Reshaping a minibinder for TusA

TusA is a small sulfurtransferase, a protein that relays sulfur between partners, and this version comes from Burkholderiales. The site is formed by two helices and a neighbouring loop, and mixes hydrophobic side chains with polar, mostly positive ones.

The target sequence: MSASDATGGAGELPAHQHEVDATGLNCPLPILRAKKALAQMGSGDVLRVLTTDPNAVRDFQAFSRQTGNALLAQQSDDGRTAHFLRRR

The starting binder, a helical protein of 94 residues: SSDEYEELLEDYEDMNERVAELAEEAKESDDEEAKEKFEELEELAEFAEEKLEELEELDDDDEDREYFKEMIPSAKETFEEIAEKFEELAEGEN

Predicted starting complex, target first:
């Protein structure tokens, strides 16, 4: 059963099984929180990370390239960005 | 360039030295938030070390080199903010 598909009404955002609230945190703390969460997840699970630091968009793109955790989507709304990462 | 690497190494070493200086205070603190901040300091220093190692493996003209170089000083700046908060918390709980 795909857990997040049943709750999805916001268009094309990926389903996720885990979430980290990194709002209010400055670079590179959001990356560090995401690394910790990903290390505890199974391969293929999706993490949703919330940030307010404008640099986080670039940071997670670089993080995805460096680690192989796929960046599935980034959605910004009202000064907050949600980053969706699939555990390698 | 070796000069750039040496500057980033110094940033990491400063953080690592500071973690060592604060470790006894963190061990003695009963404040949970202070202990969490100290753990963040340890993680930031480890992050800087990891980025230095990754920089050694990147090609000289890789676009990500400049980004990694920026991340280490940014980590140090955040480290200093967290260290100040840690000291406020630990000093207030004797």
């Amino acid at each position: 059963m795909s857990a997040s598909d049943a709750t999805g009404g916001a268009g094309e955002l990926p389903a996720h099984q885990h979430e980290v609230d990194a709002t209010g945190l400055n670079c590179p703390l959001p990356i560090l929180r995401a690394k910790k969460a990903l290390a505890q997840m199974g391969s293929g699970d999706v993490l949703r990370v919330l940030t307010t630091d404008p640099n986080a968009v670039r940071d997670f793109q670089a993080f995805s390239r460096q680690t192989g955790n796929a960046l599935l989507a980034q959605q910004s709304d009202d000064g907050r960005t949600a980053h969706f990462l699939r555990r390698r | 360039s070796s000069d750039e690497y040496e500057e980033l190494l110094e940033d990491y070493e400063d953080m690592n030295e500071r973690v060592a200086e604060l470790a006894e205070e963190a061990k003695e603190s009963d404040d949970e938030e202070a202990k969490e901040k100290f753990e963040e300091l340890e993680e930031l220093a480890e992050f800087a070390e990891e980025k230095l190692e990754e920089l050694e493996e990147l090609d000289d003209d890789d676009e990500d080199r400049e980004y990694f170089k920026e991340m280490i000083p940014s980590a140090k700046e955040t480290f200093e903010e967290i260290a100040e908060k840690f000291e406020e918390l630990a000093e207030g709980e004797n």

Every structure and binding effect here is computed, not measured, and may be mistaken. Each mutant is built from the incumbent, the best design so far, and compared with it. Mutations are always in the binder, and target residues are marked as such.

1. Binder E39 grazes target K36, K51 has no lasting partner, and D64 forms a salt bridge with target R65. Do E39V, K51F and D64E together favour binding or disfavour it? They strongly disfavour it, the prediction says. No reliable bound arrangement emerges, so there are no new contacts to read, and no one mutation can be blamed.

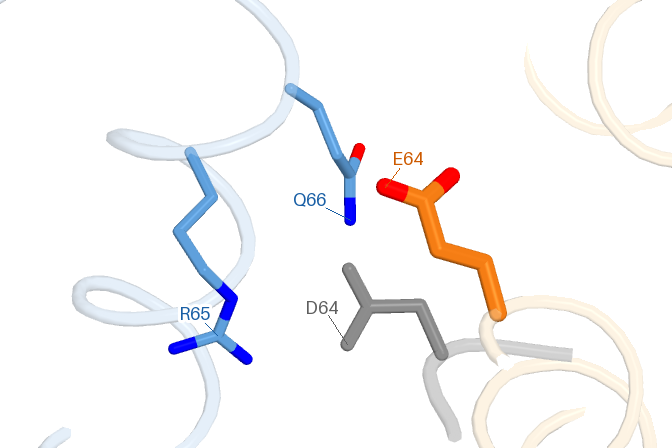
D64E overlaid on the earlier pose near target R65 and Q66, with the old side chain gray, the new one orange and target residues blue. Throughout, dashed lines are the polar contacts of just the one model drawn; the text goes by what most predictions agree on, which may be fewer bonds.

2. D64A alone removes the acid that pairs with target R65. Does it raise binding? It doesn't; predicted binding falls. Alanine only brushes the arginine and has no charge to offer it, which suggests the salt bridge is worth having.

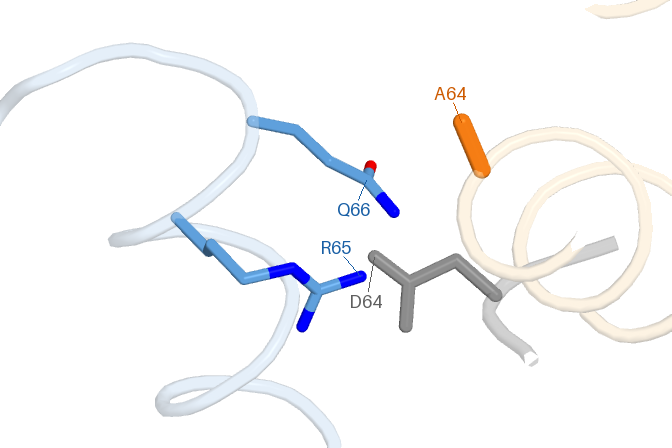
D64A beside target R65 and Q66.

3. Binder L44 rests against target P28, L29 and L32, F68 leans on target Q66, and E81 skims target N26. What do L44F, F68L and E81D do to affinity? They reduce it, as modelled. F44 loses target P28, L68 hardly reaches target Q66, and D81 finds no partner. Some contacts appear elsewhere, but binder E40 loses its salt bridge to target R33, and T78 its hydrogen bond to the backbone of target C27. The bulkier ring at 44 may be shifting the fit, though it isn't tested alone.

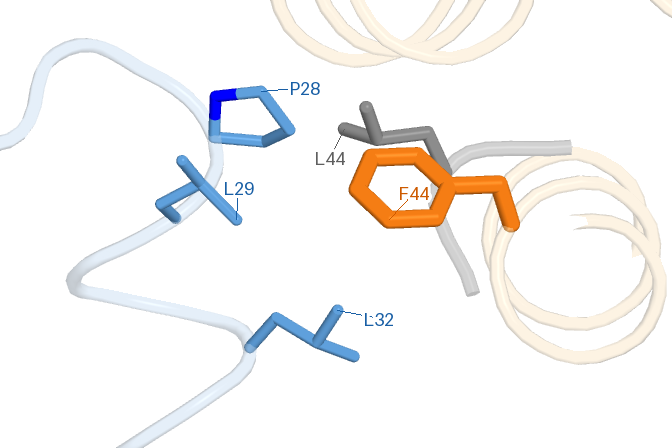
L44F with target P28, L29 and L32.

4. The ring of binder F47 lies against target P28 and L32. With F47V, is binding tightened or loosened? Greatly loosened, by the look of the prediction, which yields no dependable complex. Valine is hydrophobic too, but probably too short to cover the same surface.

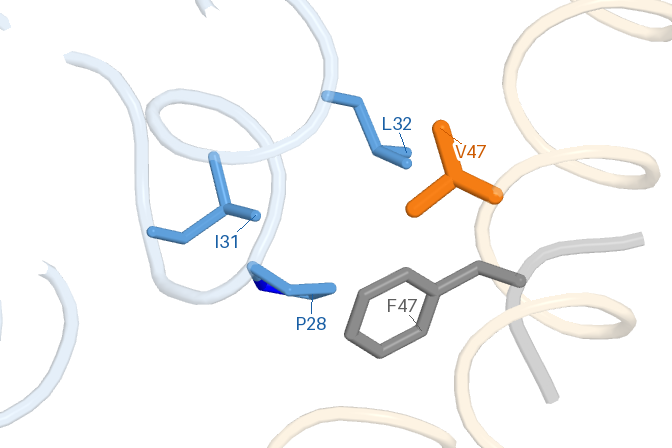
F47V overlaid on the earlier pose, with target P28, I31 and L32.

5. Binder E40 pairs with target R33, F47 covers target P28 and L32, and I82 touches target L29. How does a mutant with E40D, F47L and I82P stack up against the incumbent? Far behind it in predicted binding, with no trustworthy placement on the target. Losing the ring at 47 and putting proline into the third helix are both plausible causes.

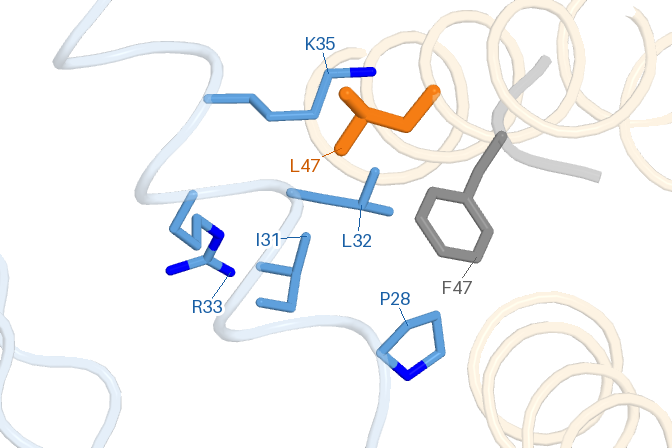
F47L overlaid on the earlier pose, with target P28, I31, L32, R33 and K35.

6. Binder E43 makes a salt bridge with target K36, L44 meets target P28, L29 and L32, and Y67 lies on target D59 and A62. Do E43G, L44I and Y67H favour binding or disfavour it? They are predicted to favour it strongly, and this mutant becomes the incumbent. G43 gives up the salt bridge, I44 keeps target P28 and L29, and binder F68 now also reaches target A62. H67 sits against target R58 and D59 and hydrogen-bonds to the latter. A small polar ring seems suited to those charged neighbours, but the credit belongs to the three mutations together.

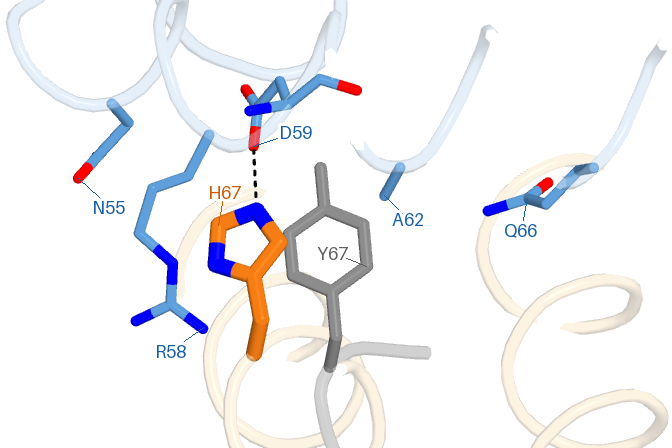
Y67H among target N55, R58, D59, A62 and Q66.

7. In this incumbent, binder K51 hydrogen-bonds to target Q66. Does K51N raise binding? It doesn't; it lowers computed binding sharply. N51 makes no lasting contact, probably because it is too short to span the gap. The lysine's own bond comes and goes between models, though, so this may not be the whole explanation.

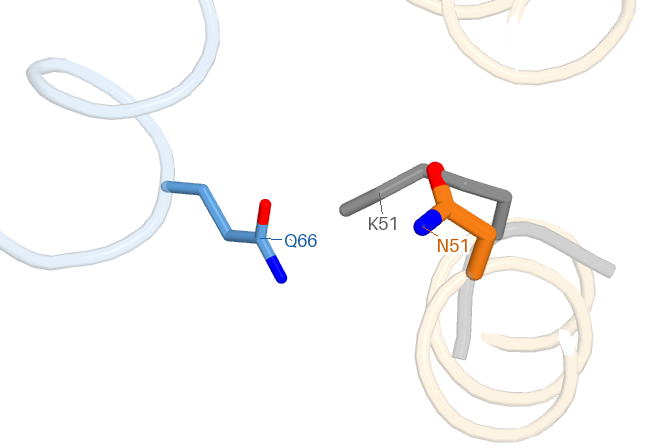
K51N and target Q66.

8. Binder E54 touches and hydrogen-bonds to target Q66, D64 pairs with target R65, and M71 nestles against target C27 and D59. What do E54M, D64A and M71F do to affinity? They cut predicted affinity steeply. M54 still touches target Q66 but loses the bond, and A64 has no partner. F71 adds target P28, while binder H67 and F68 each give up some packing. Trading polar links for hydrophobic contact looks costly here, and D64A has already hurt on its own.

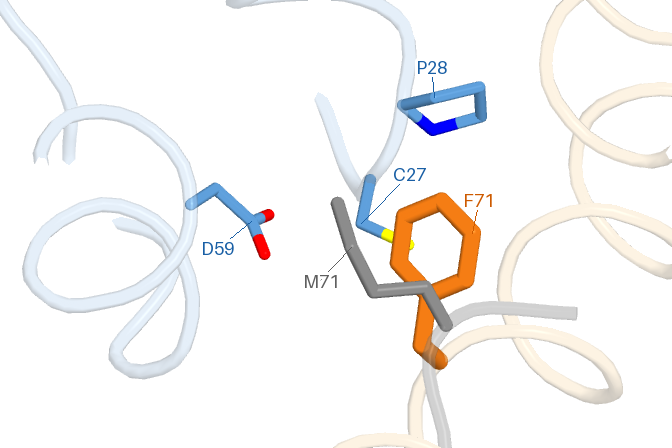
M71F with target C27, P28 and D59.

9. M71Q alone replaces the methionine lying against target C27 and D59. Is binding tightened or loosened? Tightened, according to the model, and M71Q is carried forward. Q71 exchanges that packing for a hydrogen bond to target D59. Glutamine has about the reach of methionine, and its amide likely makes a better neighbour for a carboxylate.

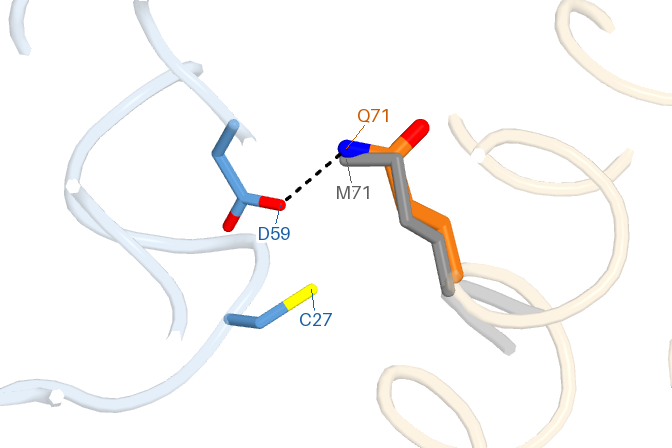
M71Q beside target C27 and D59.

10. Binder T78 hydrogen-bonds to the backbone of target C27 and touches target L29. How does T78I compare with the incumbent? It comes out far behind on predicted binding. I78 contacts target P28 and L29, but binder E40 and I44 lose their hold on target L29. Binder K51 regains its bond to target Q66, which doesn't make up the difference. Isoleucine lacks threonine's hydroxyl, so it probably leaves a backbone group unpaired while crowding its neighbours.

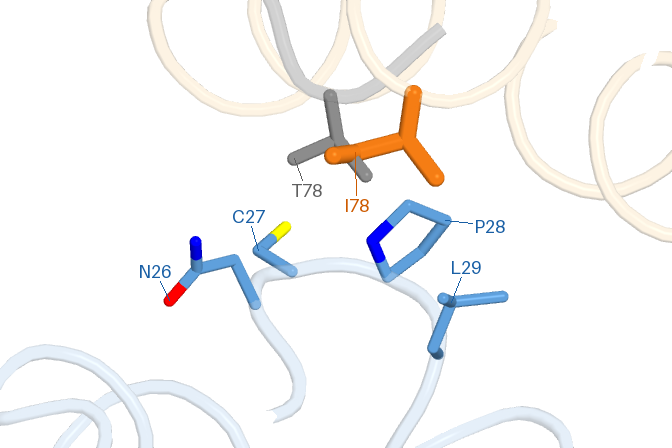
T78I against target N26, C27, P28 and L29.

11. Binder F47 covers target P28 and L32, E63 forms a salt bridge with target R65, and S74 touches target C27. Do F47R, E63I and S74D favour binding or disfavour it? They heavily disfavour it in the calculation, which settles on no credible complex. A charge on the hydrophobic patch is a likely problem, although the other two mutations could contribute.

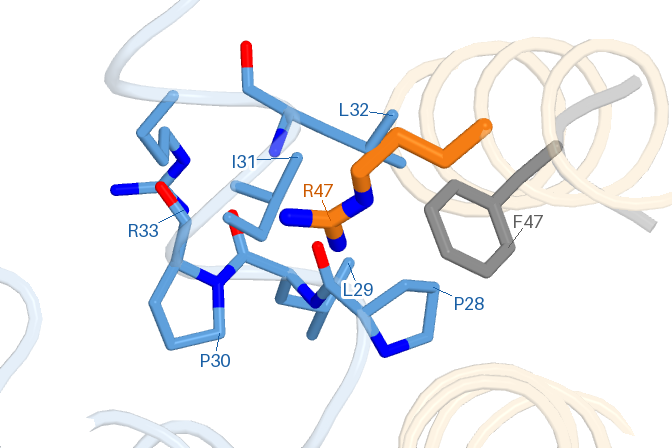
F47R overlaid on the earlier pose, with target P28 through R33.

12. Binder E40 touches target L29 and pairs with target R33, F68 leans on target Q66, and E70 pairs with target R58. Do E40R, F68Y and E70R raise binding? They don't; expected binding drops a long way. R40 still touches target L29 but puts a positive charge near target R33. R70 has no partner, Y68 moves to target A62, and binder E63 loses target R65. Reversing charges opposite the target's arginines probably accounts for much of the loss.

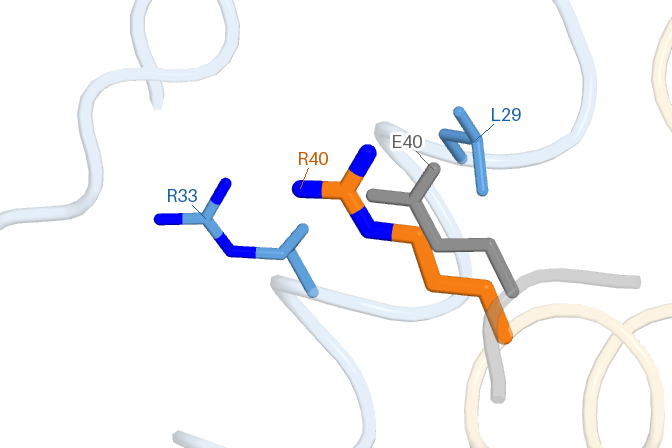
E40R with target L29 and R33.

13. F47Y adds just a hydroxyl to the ring that lies on target P28 and L32. What does it do to affinity? It reduces modelled affinity by a wide margin. Y47 keeps target P28 but loses target L32. The patch may have no room or partner for a hydroxyl, and together with the valine result this suggests that both size and a nonpolar surface matter.

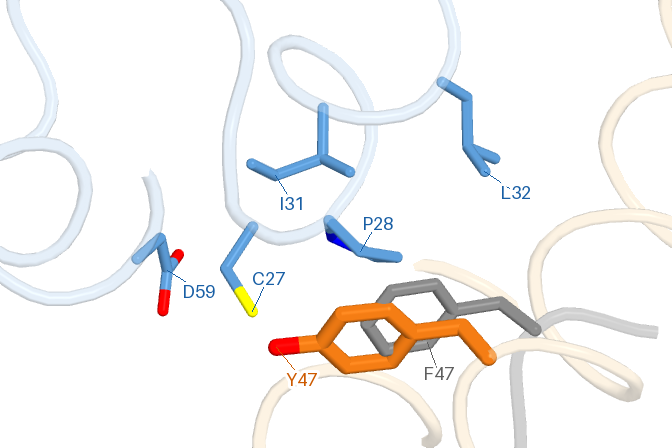
F47Y among target C27, P28, I31, L32 and D59.

14. Binder E50 forms a salt bridge with target K35, F68 rests on target Q66, and I82 only just reaches target L29. With E50Y, F68Y and I82L, is binding tightened or loosened? Much loosened, going by the prediction. Y68 and binder K51 hydrogen-bond to target Q66, but Y50 and L82 make no lasting contact, and binder E63 parts from target R65. The lost salt bridges may outweigh the new bonds.

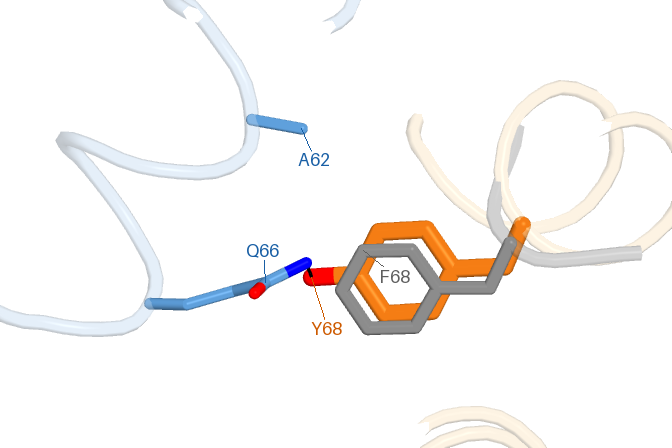
F68Y beside target A62 and Q66.

15. Binder E40, D64 and E70 pair with target R33, R65 and R58 respectively, and D64 also touches target A62 and hydrogen-bonds to target Q66. How does a mutant with E40N, D64N and E70K measure up to the incumbent? It is predicted to trail far behind, and no convincing bound pose is found. Neutralising or reversing these acids presumably removes much of the attraction to an arginine-rich surface.

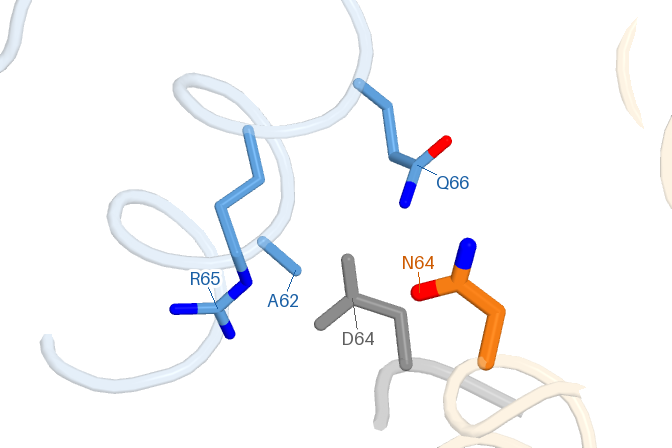
D64N overlaid on the earlier pose, with target A62, R65 and Q66.

16. Binder E13 and N94 have no regular contact with the target, while H67 lies against target R58 and hydrogen-bonds to target D59. Do E13L, H67F and N94Q favour binding or disfavour it? They strongly disfavour it, as computed. L13 and Q94 still touch nothing, and F67 keeps the packing but cannot make the bond. Binder F47 also loses target L32, and E63 loses target R65. H67F is the natural suspect, though the other mutations could act through the fold.

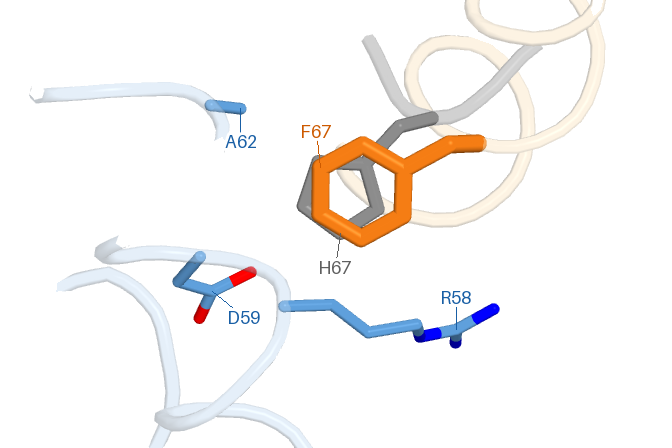
H67F with target R58, D59 and A62.

17. Binder I44 sits on target P28 and L29, F68 meets target Q66, and I82 grazes target L29. Do I44T, F68L and I82V raise binding? They don't; the prediction is for weaker binding. T44 keeps only target P28, L68 loses contact, and V82 still grazes target L29. Binder F47 shifts from target L32 to C27, and E63 loses target R65. The smaller side chains probably fill the interface less well.

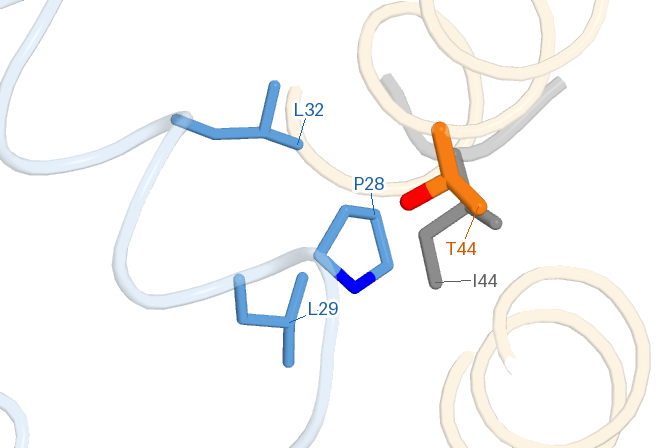
I44T near target P28, L29 and L32.

18. Binder E40 touches target L29 and pairs with target R33, K51 has no stable partner in this incumbent, and L58, in a loop, skims target Q66. What do E40D, K51Q and L58M do to affinity? They raise predicted affinity, and all three are kept. D40 preserves the glutamate's contacts, Q51 hydrogen-bonds to target Q66, and M58 makes no lasting contact. Glutamine may have the reach that asparagine lacked, but none of these mutations is tested alone.

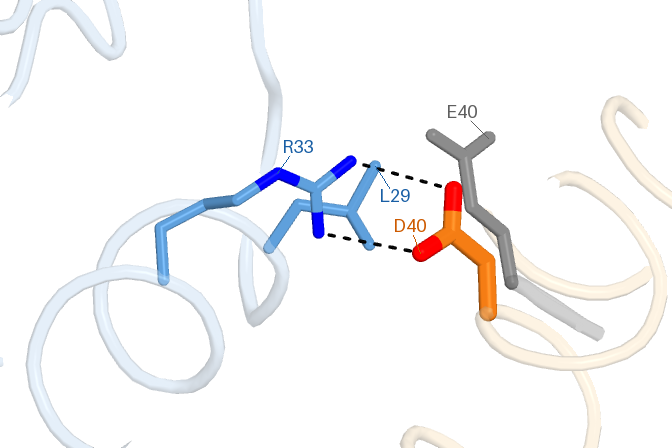
E40D with target L29 and R33.

That mutant is the best overall, and is predicted to bind far better than the starting design, with a confidently modelled interface. It carries E40D, E43G, L44I, K51Q, L58M, Y67H and M71Q.

The final sequence: SSDEYEELLEDYEDMNERVAELAEEAKESDDEEAKEKFEDLEGIAEFAEEQLEELEEMDDDDEDREHFKEQIPSAKETFEEIAEKFEELAEGEN

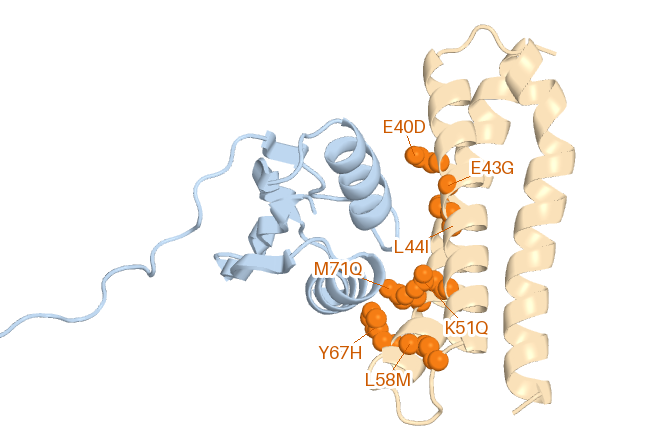
The final complex, with the target pale blue, the binder pale orange and side chains that differ from the start as orange spheres.

So what does TusA want from a binder? The predictions favour close hydrophobic cover for the patch around target P28 and L29, supplied by binder I44 and F47, with A75 and I82 alongside. Position 47 appears to need phenylalanine, since valine and tyrosine each do badly alone. Position 78 favours threonine, whose hydroxyl can bond to the backbone of target C27.

Around that patch, the predictions favour acids facing the target's positive charges: binder D40 opposite target R33, E50 opposite target K35, E63 and D64 opposite target R65, and E70 opposite target R58. Only D64 is tested by itself, and the salt bridge from position 43 appears dispensable. Hydrogen bonders of suitable reach complete the interface, with binder H67 and Q71 at target D59, and Q51 at target Q66, where binder E54 and F68 also rest.

The changes to avoid, by these predictions, are shrinking or adding polarity to the ring at 47, shortening 51 to asparagine, stripping or reversing the acids that face arginines, and replacing the hydrogen bonders at 67, 71 and 78 with purely hydrophobic side chains.